# Shaping a minibinder against a NimC/NimA family protein

The target is a NimC/NimA family protein from Bacillota.

Target sequence: MSKAYEFLKECGAFFVLSINGDYPAGRPFGAVMEVGDDLYLSTNDMNDAHKQMRENEHIQIVAKKAESREWIRITGIATECDNQALKQRMLEECPILQQRFGAVGMEHFIMFKVKVENVEIK

Starting binder, an 89-residue minibinder: SNKKDEIKELAAKLIKLIGKFGGDDDDDEAFFYMIRIINNPGSKQGKEDLQDLVKIIDKILDKSSGGSKKDKKELLKLLKELRKLFFKR

A model of the two together, with the target as the first chain:
């Protein structure tokens, strides 16, 4: 597992920054999976993040460890991923997603593959 | 005996119930606080996150057209139980 993945798992929650027209937009995310060199994120299809990342694939992920001065910035390219085997794997690796999407409906579960271009650990 | 496991069980129930009230940025904020609470139960940050979780759930309930009055009462009950675990000696 990469240092970036381990950092995000230790933080538990992190912020995903997307482009919203002329302005950045950020919101918290809580689930992450790593397969090979790629990170996988989940969002709800009703969330503005879904629309924004479809319209502009350039994102950053920012997180700070609890009770530490350490933080991370990850720069990457997000592409919606509809691979059912990988989506099932993400539900198994992040069981809290089953709780969240089981309540609203699994059709609302959207997964993004993030191709990591740069990692900065501060 | 295992306070961390009790917190995780309550958090799972809360996540499931919050989903009945909608899926916007406020739900993501609630999820953020719950994950940090689970990872650091009983910490100073966890106690602050719990207070913020209460505030964001209040906001979700005020604006939501989803969920029943029964579900709303259960959500608030679970929040009270979670607070007791954090401040129990």
């Amino acid at each position: 597992m990469s240092k970036a993945y381990e950092f995000l798992k230790e933080c538990g929650a992190f912020f995903v920054l997307s482009i919203n027209g002329d302005y950045p937009a950020g919101r918290p995310f809580g689930a992450v999976m790593e397969v090979g060199d790629d990170l996988y994120l989940s969002t709800n299809d009703m969330n503005d993040a879904h629309k924004q990342m479809r319209e502009n694939e350039h994102i950053q992920i920012v997180a700070k460890k609890a009770e530490s001065r350490e933080w991370i910035r990850i720069t990457g390219i997000a592409t919606e991923c509809d691979n059912q085997a990988l989506k099932q794997r993400m539900l198994e690796e992040c069981p809290i997603l089953q709780q969240r999407f089981g309540a609203v409906g699994m059709e609302h579960f959207i997964m993004f593959k993030v191709k990591v271009e740069n990692v900065e650990i501060k | 005996s295992n306070k961390k496991d009790e917190i995780k069980e309550l958090a799972a129930k809360l996540i499931k119930l919050i989903g009945k009230f909608g899926g916007d940025d406020d739900d993501d904020e609630a999820f953020f606080y719950m994950i940090r609470i689970i990872n650091n139960p009983g910490s100073k940050q966890g106690k602050e996150d719990l207070q913020d979780l209460v505030k964001i759930i209040d906001k979700i309930l005020d604006k939501s057209s989803g969920g029943s009055k029964k579900d709303k009462k259960e959500l608030l009950k679970l929040l009270k139980e979670l607070r007791k675990l954090f401040f129990k000696r």

The structures and effects described here come from a computational model and are predictions that no measurement has verified.

## The binder's first two helices

If the binder takes on D28→N and E29→Q, its engagement with the target will likely be impaired. These swaps turn two acids in helix 2 into neutral amides. Neither version docks convincingly, so no contacts explain the drop, and the starting design remains the current lead.

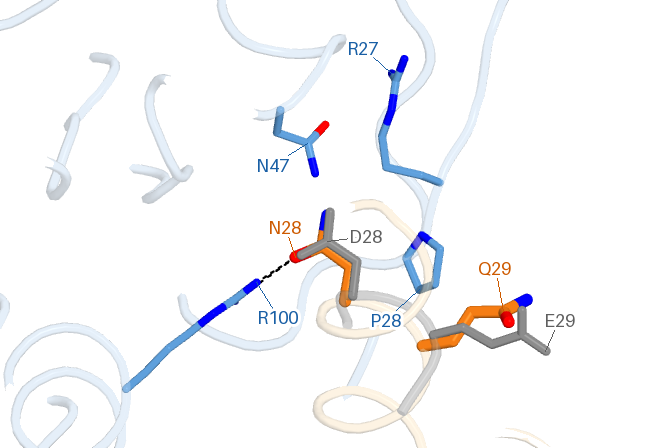
Binder swaps D28→N and E29→Q with target R27, P28, N47 and R100; in all close-ups, old side chains are gray, new ones orange and target residues blue. Here and below, any dashes link polar atoms that lie close in one sampled model; some don't hold up in repeat predictions, and the text doesn't count them.

Variant F32→K is predicted to lower affinity. It trades an aromatic ring in helix 2 for a flexible, charged chain, but with both placements uncertain, we cannot trace the loss to a contact.

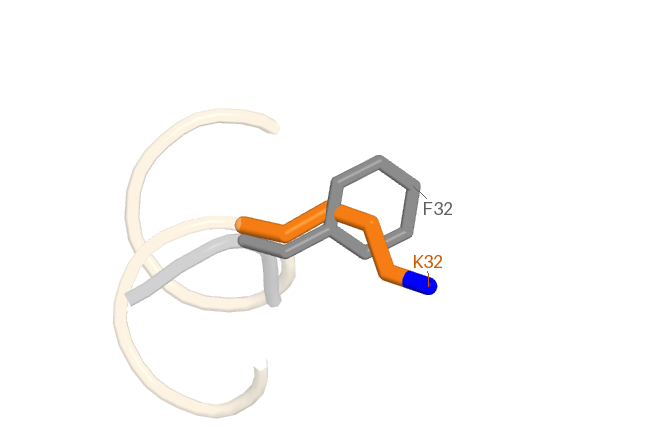
F32→K, with the old binder laid onto the new pose and no target residue near enough to draw.

For K16→N with G19→W, the computed verdict is worse binding. Helix 1 loses a charge and gains a bulky ring, and the binder still has no reliable placement from which to read a cause.

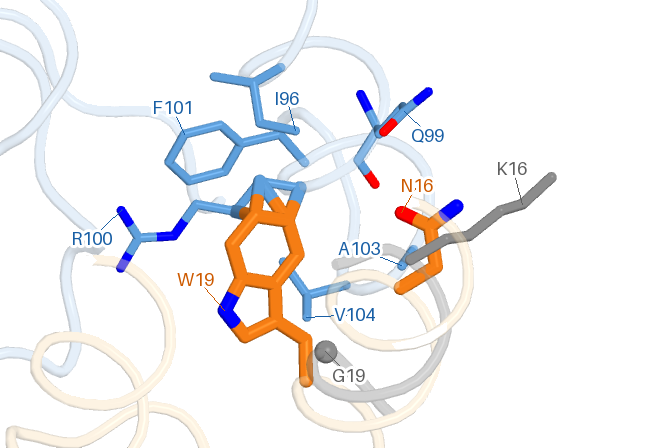
K16→N and G19→W with target I96, Q99, R100 and A103.

Introduced together, G19→A and I35→M bring a large predicted improvement. We now have a credible complex: binder A19 in helix 1 grazes target R100, A103 and V104, while binder M35 in helix 2 rests against target G30. Alanine may steady the helix, and unbranched methionine may fit the surface better than isoleucine, though we cannot divide the credit. This variant becomes the current lead.

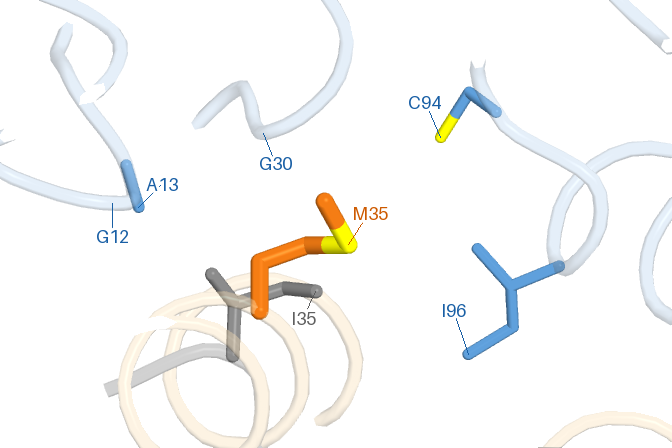
I35→M with target G12, A13, G30, C94 and I96.

## Helix 2 and the surface beneath it

Binding after I38→A is expected to be much weaker. Binder I38 only brushes target I96, yet shortening it leaves the docking uncertain. So light a contact hardly explains this; perhaps the isoleucine also supports the binder's own fold.

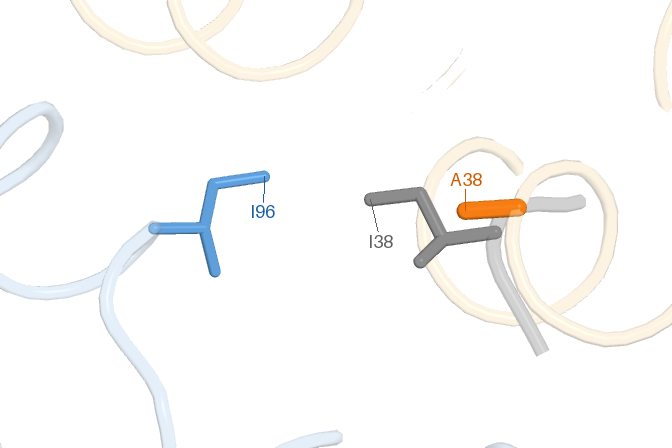
I38→A beside target I96, with the variant laid onto the earlier design's pose.

The F32→W swap sharply reduces predicted affinity. In the current lead, binder F32 lies against target A13, F14, F15 and P28, a nonpolar patch formed largely by strands. With tryptophan the complex is no longer well defined, which suggests that this patch suits a phenyl ring but not a larger one.

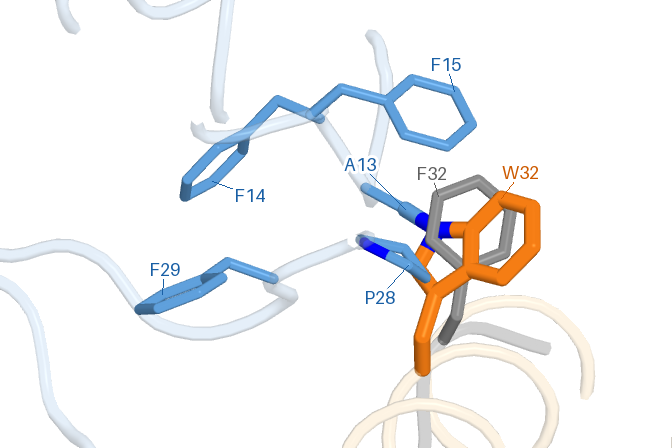
F32→W with target A13, F14, F15, P28 and F29.

With M35→Q, engagement will likely be severely impaired. Binder M35 covers target G30, where the absence of a side chain allows a close approach. Glutamine has similar reach, but the variant loses its defined placement, plausibly because burying an amide costs more than burying a thioether.

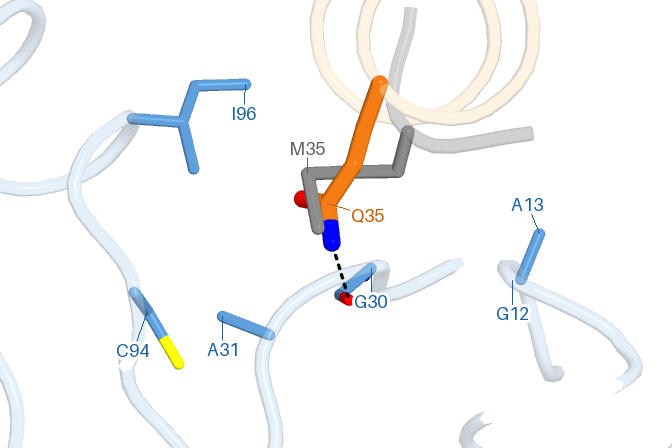
M35→Q with target G30, A31, C94 and I96.

Variant R36→W comes out as strongly affinity-lowering in the model. Binder R36 lies along the target loop at G12 and A13, and tryptophan leaves no dependable binding mode. I suspect a slender, flexible chain can follow this loop where a broad, rigid ring cannot.

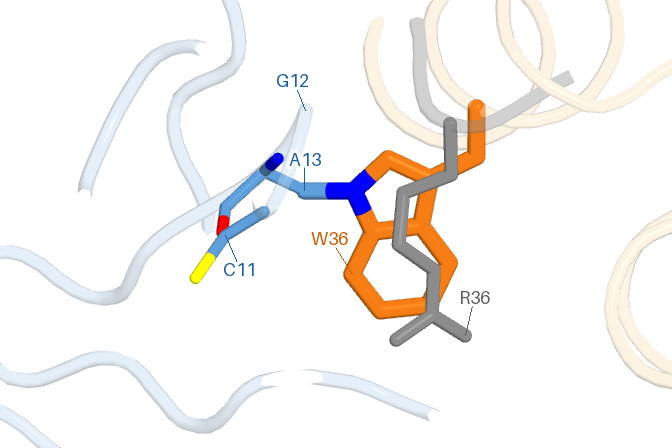
R36→W with target C11, G12 and A13.

The predicted verdict on F31→E is far worse binding. Binder F31 sits against target G30, I96 and R100, joining a loop to a helix. Glutamate might in principle pair with the arginine, but the docking becomes unreliable, suggesting that this spot needs nonpolar cover more than charge.

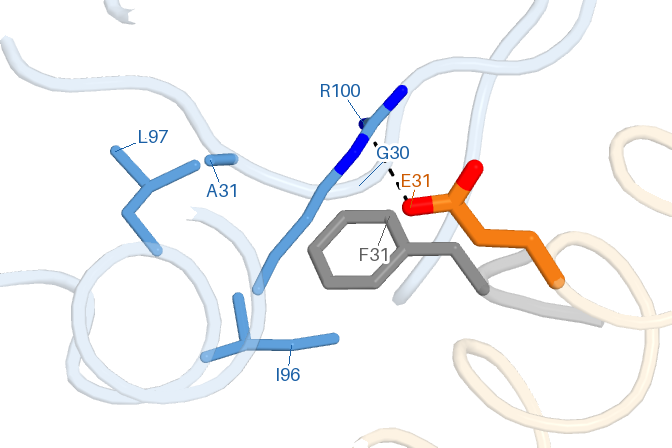
F31→E with target G30, A31, I96, L97 and R100.

In the same position, F31→Y is a major setback for modelled binding. Tyrosine keeps the ring that meets target G30, I96 and R100, yet it too leaves the complex unresolved. The site probably lacks either room or a hydrogen-bonding partner for the hydroxyl. None of these helix 2 swaps is kept.

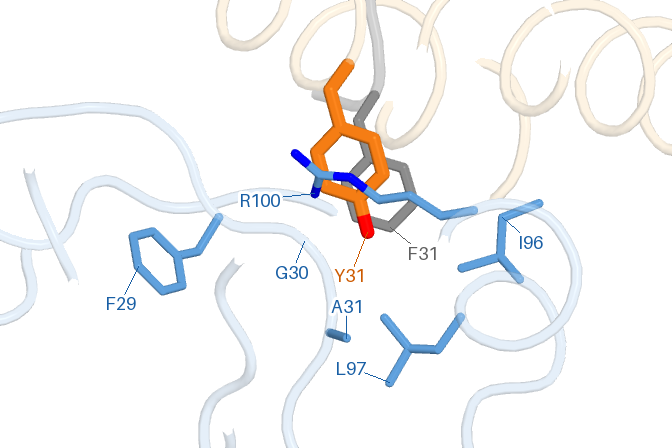
F31→Y with target F29, G30, I96, L97 and R100.

## Along the target's helical face

Binding after I15→M and K16→Y is predicted to be stronger. In helix 1, binder M15 keeps isoleucine's contacts with target I96 and R100 but releases Q99. Binder Y16 settles against target Q99, G102 and A103, where lysine only skimmed Q99 and A103.

Helix 2 gains too: binder F31 reaches target A31 and L97, and binder M35 reaches target C94. The pair seems to seat both helices more snugly, and both swaps enter the current lead.

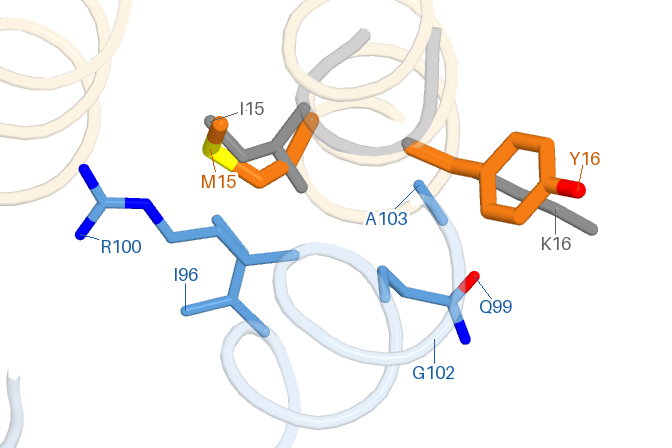
I15→M and K16→Y with target I96, Q99, R100, G102 and A103.

The F31→N swap greatly reduces expected affinity. Binder F31 now contacts target G30, A31, I96, L97 and R100, and a small amide in its place leaves the docking in doubt. As with glutamate and tyrosine, the likely problem is a polar group in a largely nonpolar site.

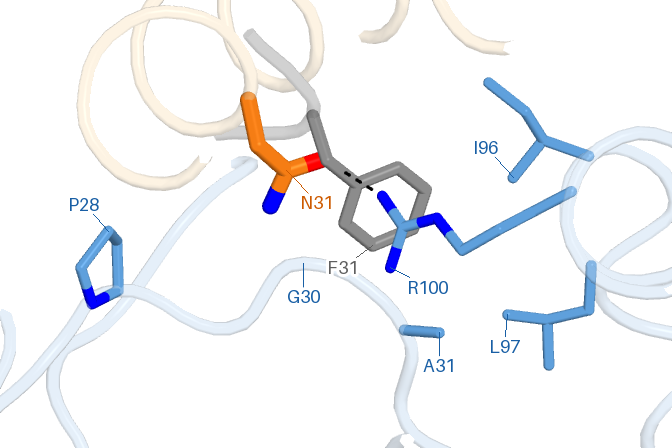
F31→N with target G30, A31, I96, L97 and R100.

If the binder takes on A12→E, its engagement will likely be enhanced. Alanine in helix 1 reaches only target Q99, whereas glutamate also lies against target I96. No new salt bridge appears, so I read the gain as extra contact from a longer chain whose charged tip can probably stay in water. E12 joins the current lead.

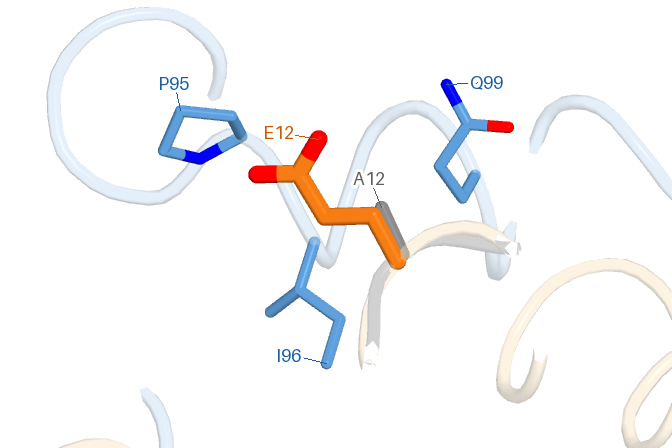
A12→E with target P95, I96 and Q99.

The variant combining M15→R and F32→D is predicted to lower affinity heavily. Binder M15 covers target I96 and R100, and binder F32 covers target A13, F14, F15 and P28. Putting charges at both sites leaves no trustworthy complex, presumably because nonpolar contact is lost, though either swap could be responsible.

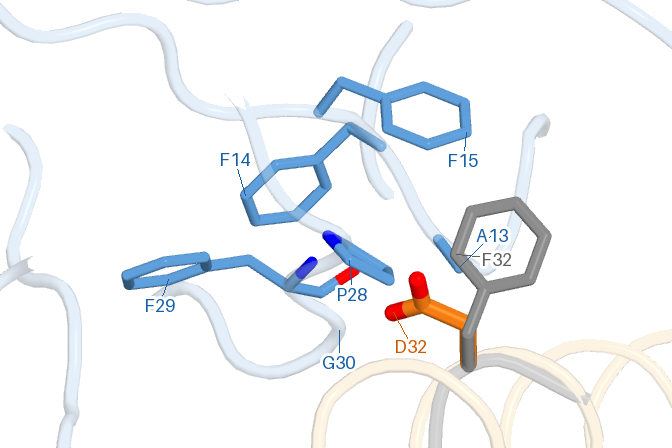
F32→D with target A13, F14, F15 and P28, the variant laid onto the earlier design's pose.

## Polar contacts and the edges of the interface

For D28→S, the computed verdict is worse binding. Binder D28 in helix 2 rests on target P28, hydrogen-bonds to target N47 and forms a salt bridge with target R100. Serine, shorter and uncharged, only grazes all three. Binder D24 picks up contact with target N47 and a hydrogen bond to the backbone of target D48, but these apparently do not compensate.

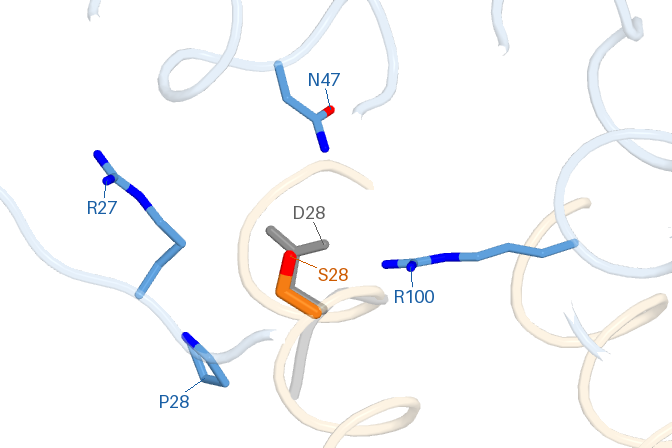
D28→S with target R27, P28, N47 and R100.

Introduced next door, D27→T is about neutral for predicted binding. Threonine replaces a salt bridge to target R100 with simple contact. Binder Y16 shifts its contact from target Q99 to G102, and binder F31 loses target R100. This bridge seems dispensable, perhaps because binder D28 pairs with the same arginine. The current lead keeps D27.

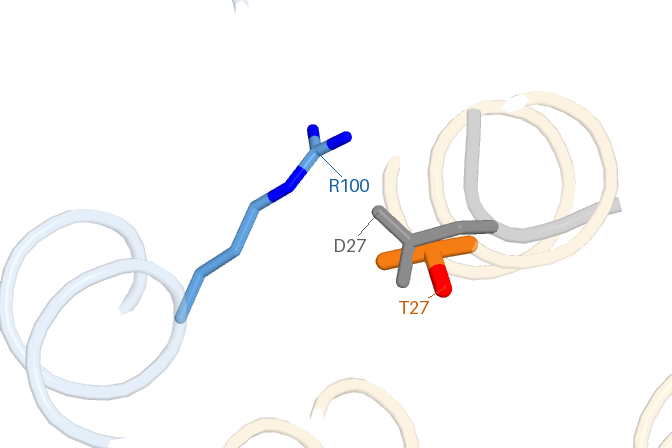
D27→T with target R100.

Binding after A11→G and Y16→T is expected to be much weaker. Binder position 11 lightly touches target I96 either way, while threonine only skims target Q99 and A103, which tyrosine covered. Losing the ring is the visible change, but glycine may also loosen helix 1, so the two effects cannot be separated.

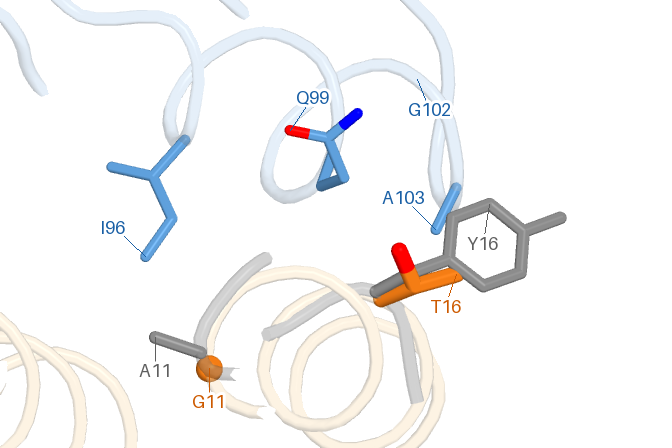
A11→G and Y16→T with target I96, Q99, G102 and A103.

The N39→A swap enhances predicted affinity. Binder N39 in helix 2 presses against target G12, whereas alanine just brushes the stretch from target K9 to G12. Elsewhere, binder A11 closes on target I96, binder F31 on target C94, and binder N40 on target A66.

In exchange, binder Y16 loses target Q99, and target R100 loses both its contact with binder F31 and its bridge to binder D27. The smaller side chain may let the whole binder settle into a better position. This variant becomes the current lead.

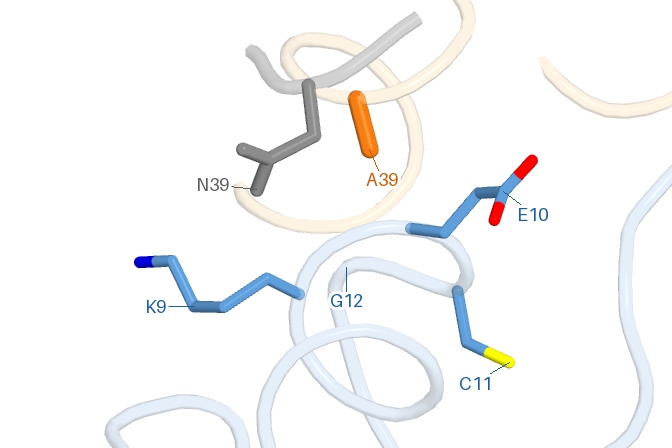
N39→A with target K9, E10, C11 and G12.

With E12→W and K20→L, engagement will likely be badly impaired. Binder E12 spans target P95, I96 and Q99, but tryptophan retains only P95. Binder L20 meets target A103 more fully than lysine does, yet binder A11 loses target I96, and binder F31 and M35 both lose target C94. The bulky ring may be levering the binder away, although neither swap is tested alone.

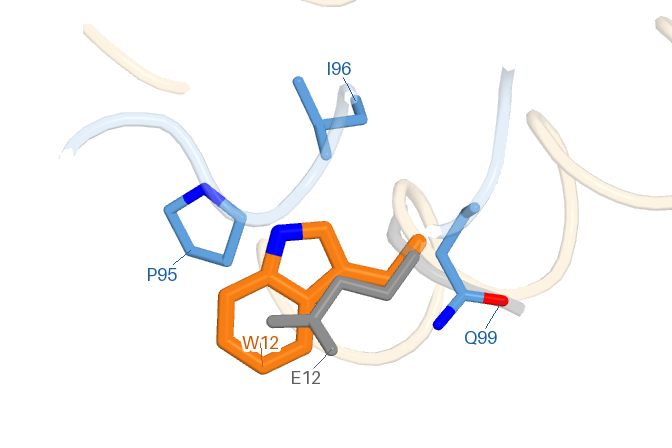
E12→W with target P95, I96 and Q99.

## What this target wants

The best design overall carries A12→E, I15→M, K16→Y, G19→A, I35→M and N39→A. It has a confidently modelled interface and is predicted to bind far better than the start.

Final binder: SNKKDEIKELAEKLMYLIAKFGGDDDDDEAFFYMMRIIANPGSKQGKEDLQDLVKIIDKILDKSSGGSKKDKKELLKLLKELRKLFFKR

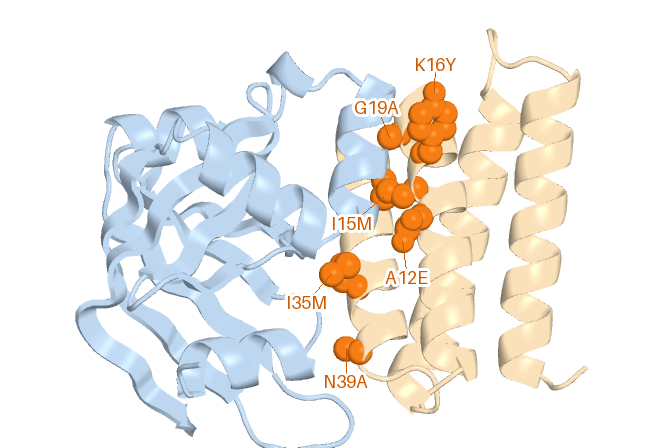
The final complex, with the target pale blue, the binder pale orange and side chains that differ from the start as orange spheres.

The predictions favor a nonpolar center on helix 2. Binder F31 covers target G30, A31, C94, I96 and L97; binder F32 covers target A13, F14, F15 and P28; and binder M35 meets target G30 and C94. Both aromatic positions prefer phenylalanine to every alternative tried, and position 35 prefers methionine to glutamine. Around them, the model favors R36 along target A13, a retained I38, and a small residue at 39.

On helix 1, the favored set is A11 and a long, flexible E12 at target I96, M15 across target I96 and R100, aromatic Y16 on target A103, and small A19 beside target R100. Apart from E12, these preferences rest on paired swaps and are less certain individually.

Among polar contacts, the predictions favor an acid at binder position 28 to engage target N47 and R100, while the charge at 27 appears optional. Binder N40 also hydrogen-bonds to the backbone of target E10, and the backbones of binder K44 and Q45 bond to target E67, though no swap probes these.

The changes to avoid, as modelled, are polar groups at binder positions 31, 32 and 35, tryptophan at 32 or 36 and possibly 12, and trimming I38 or D28.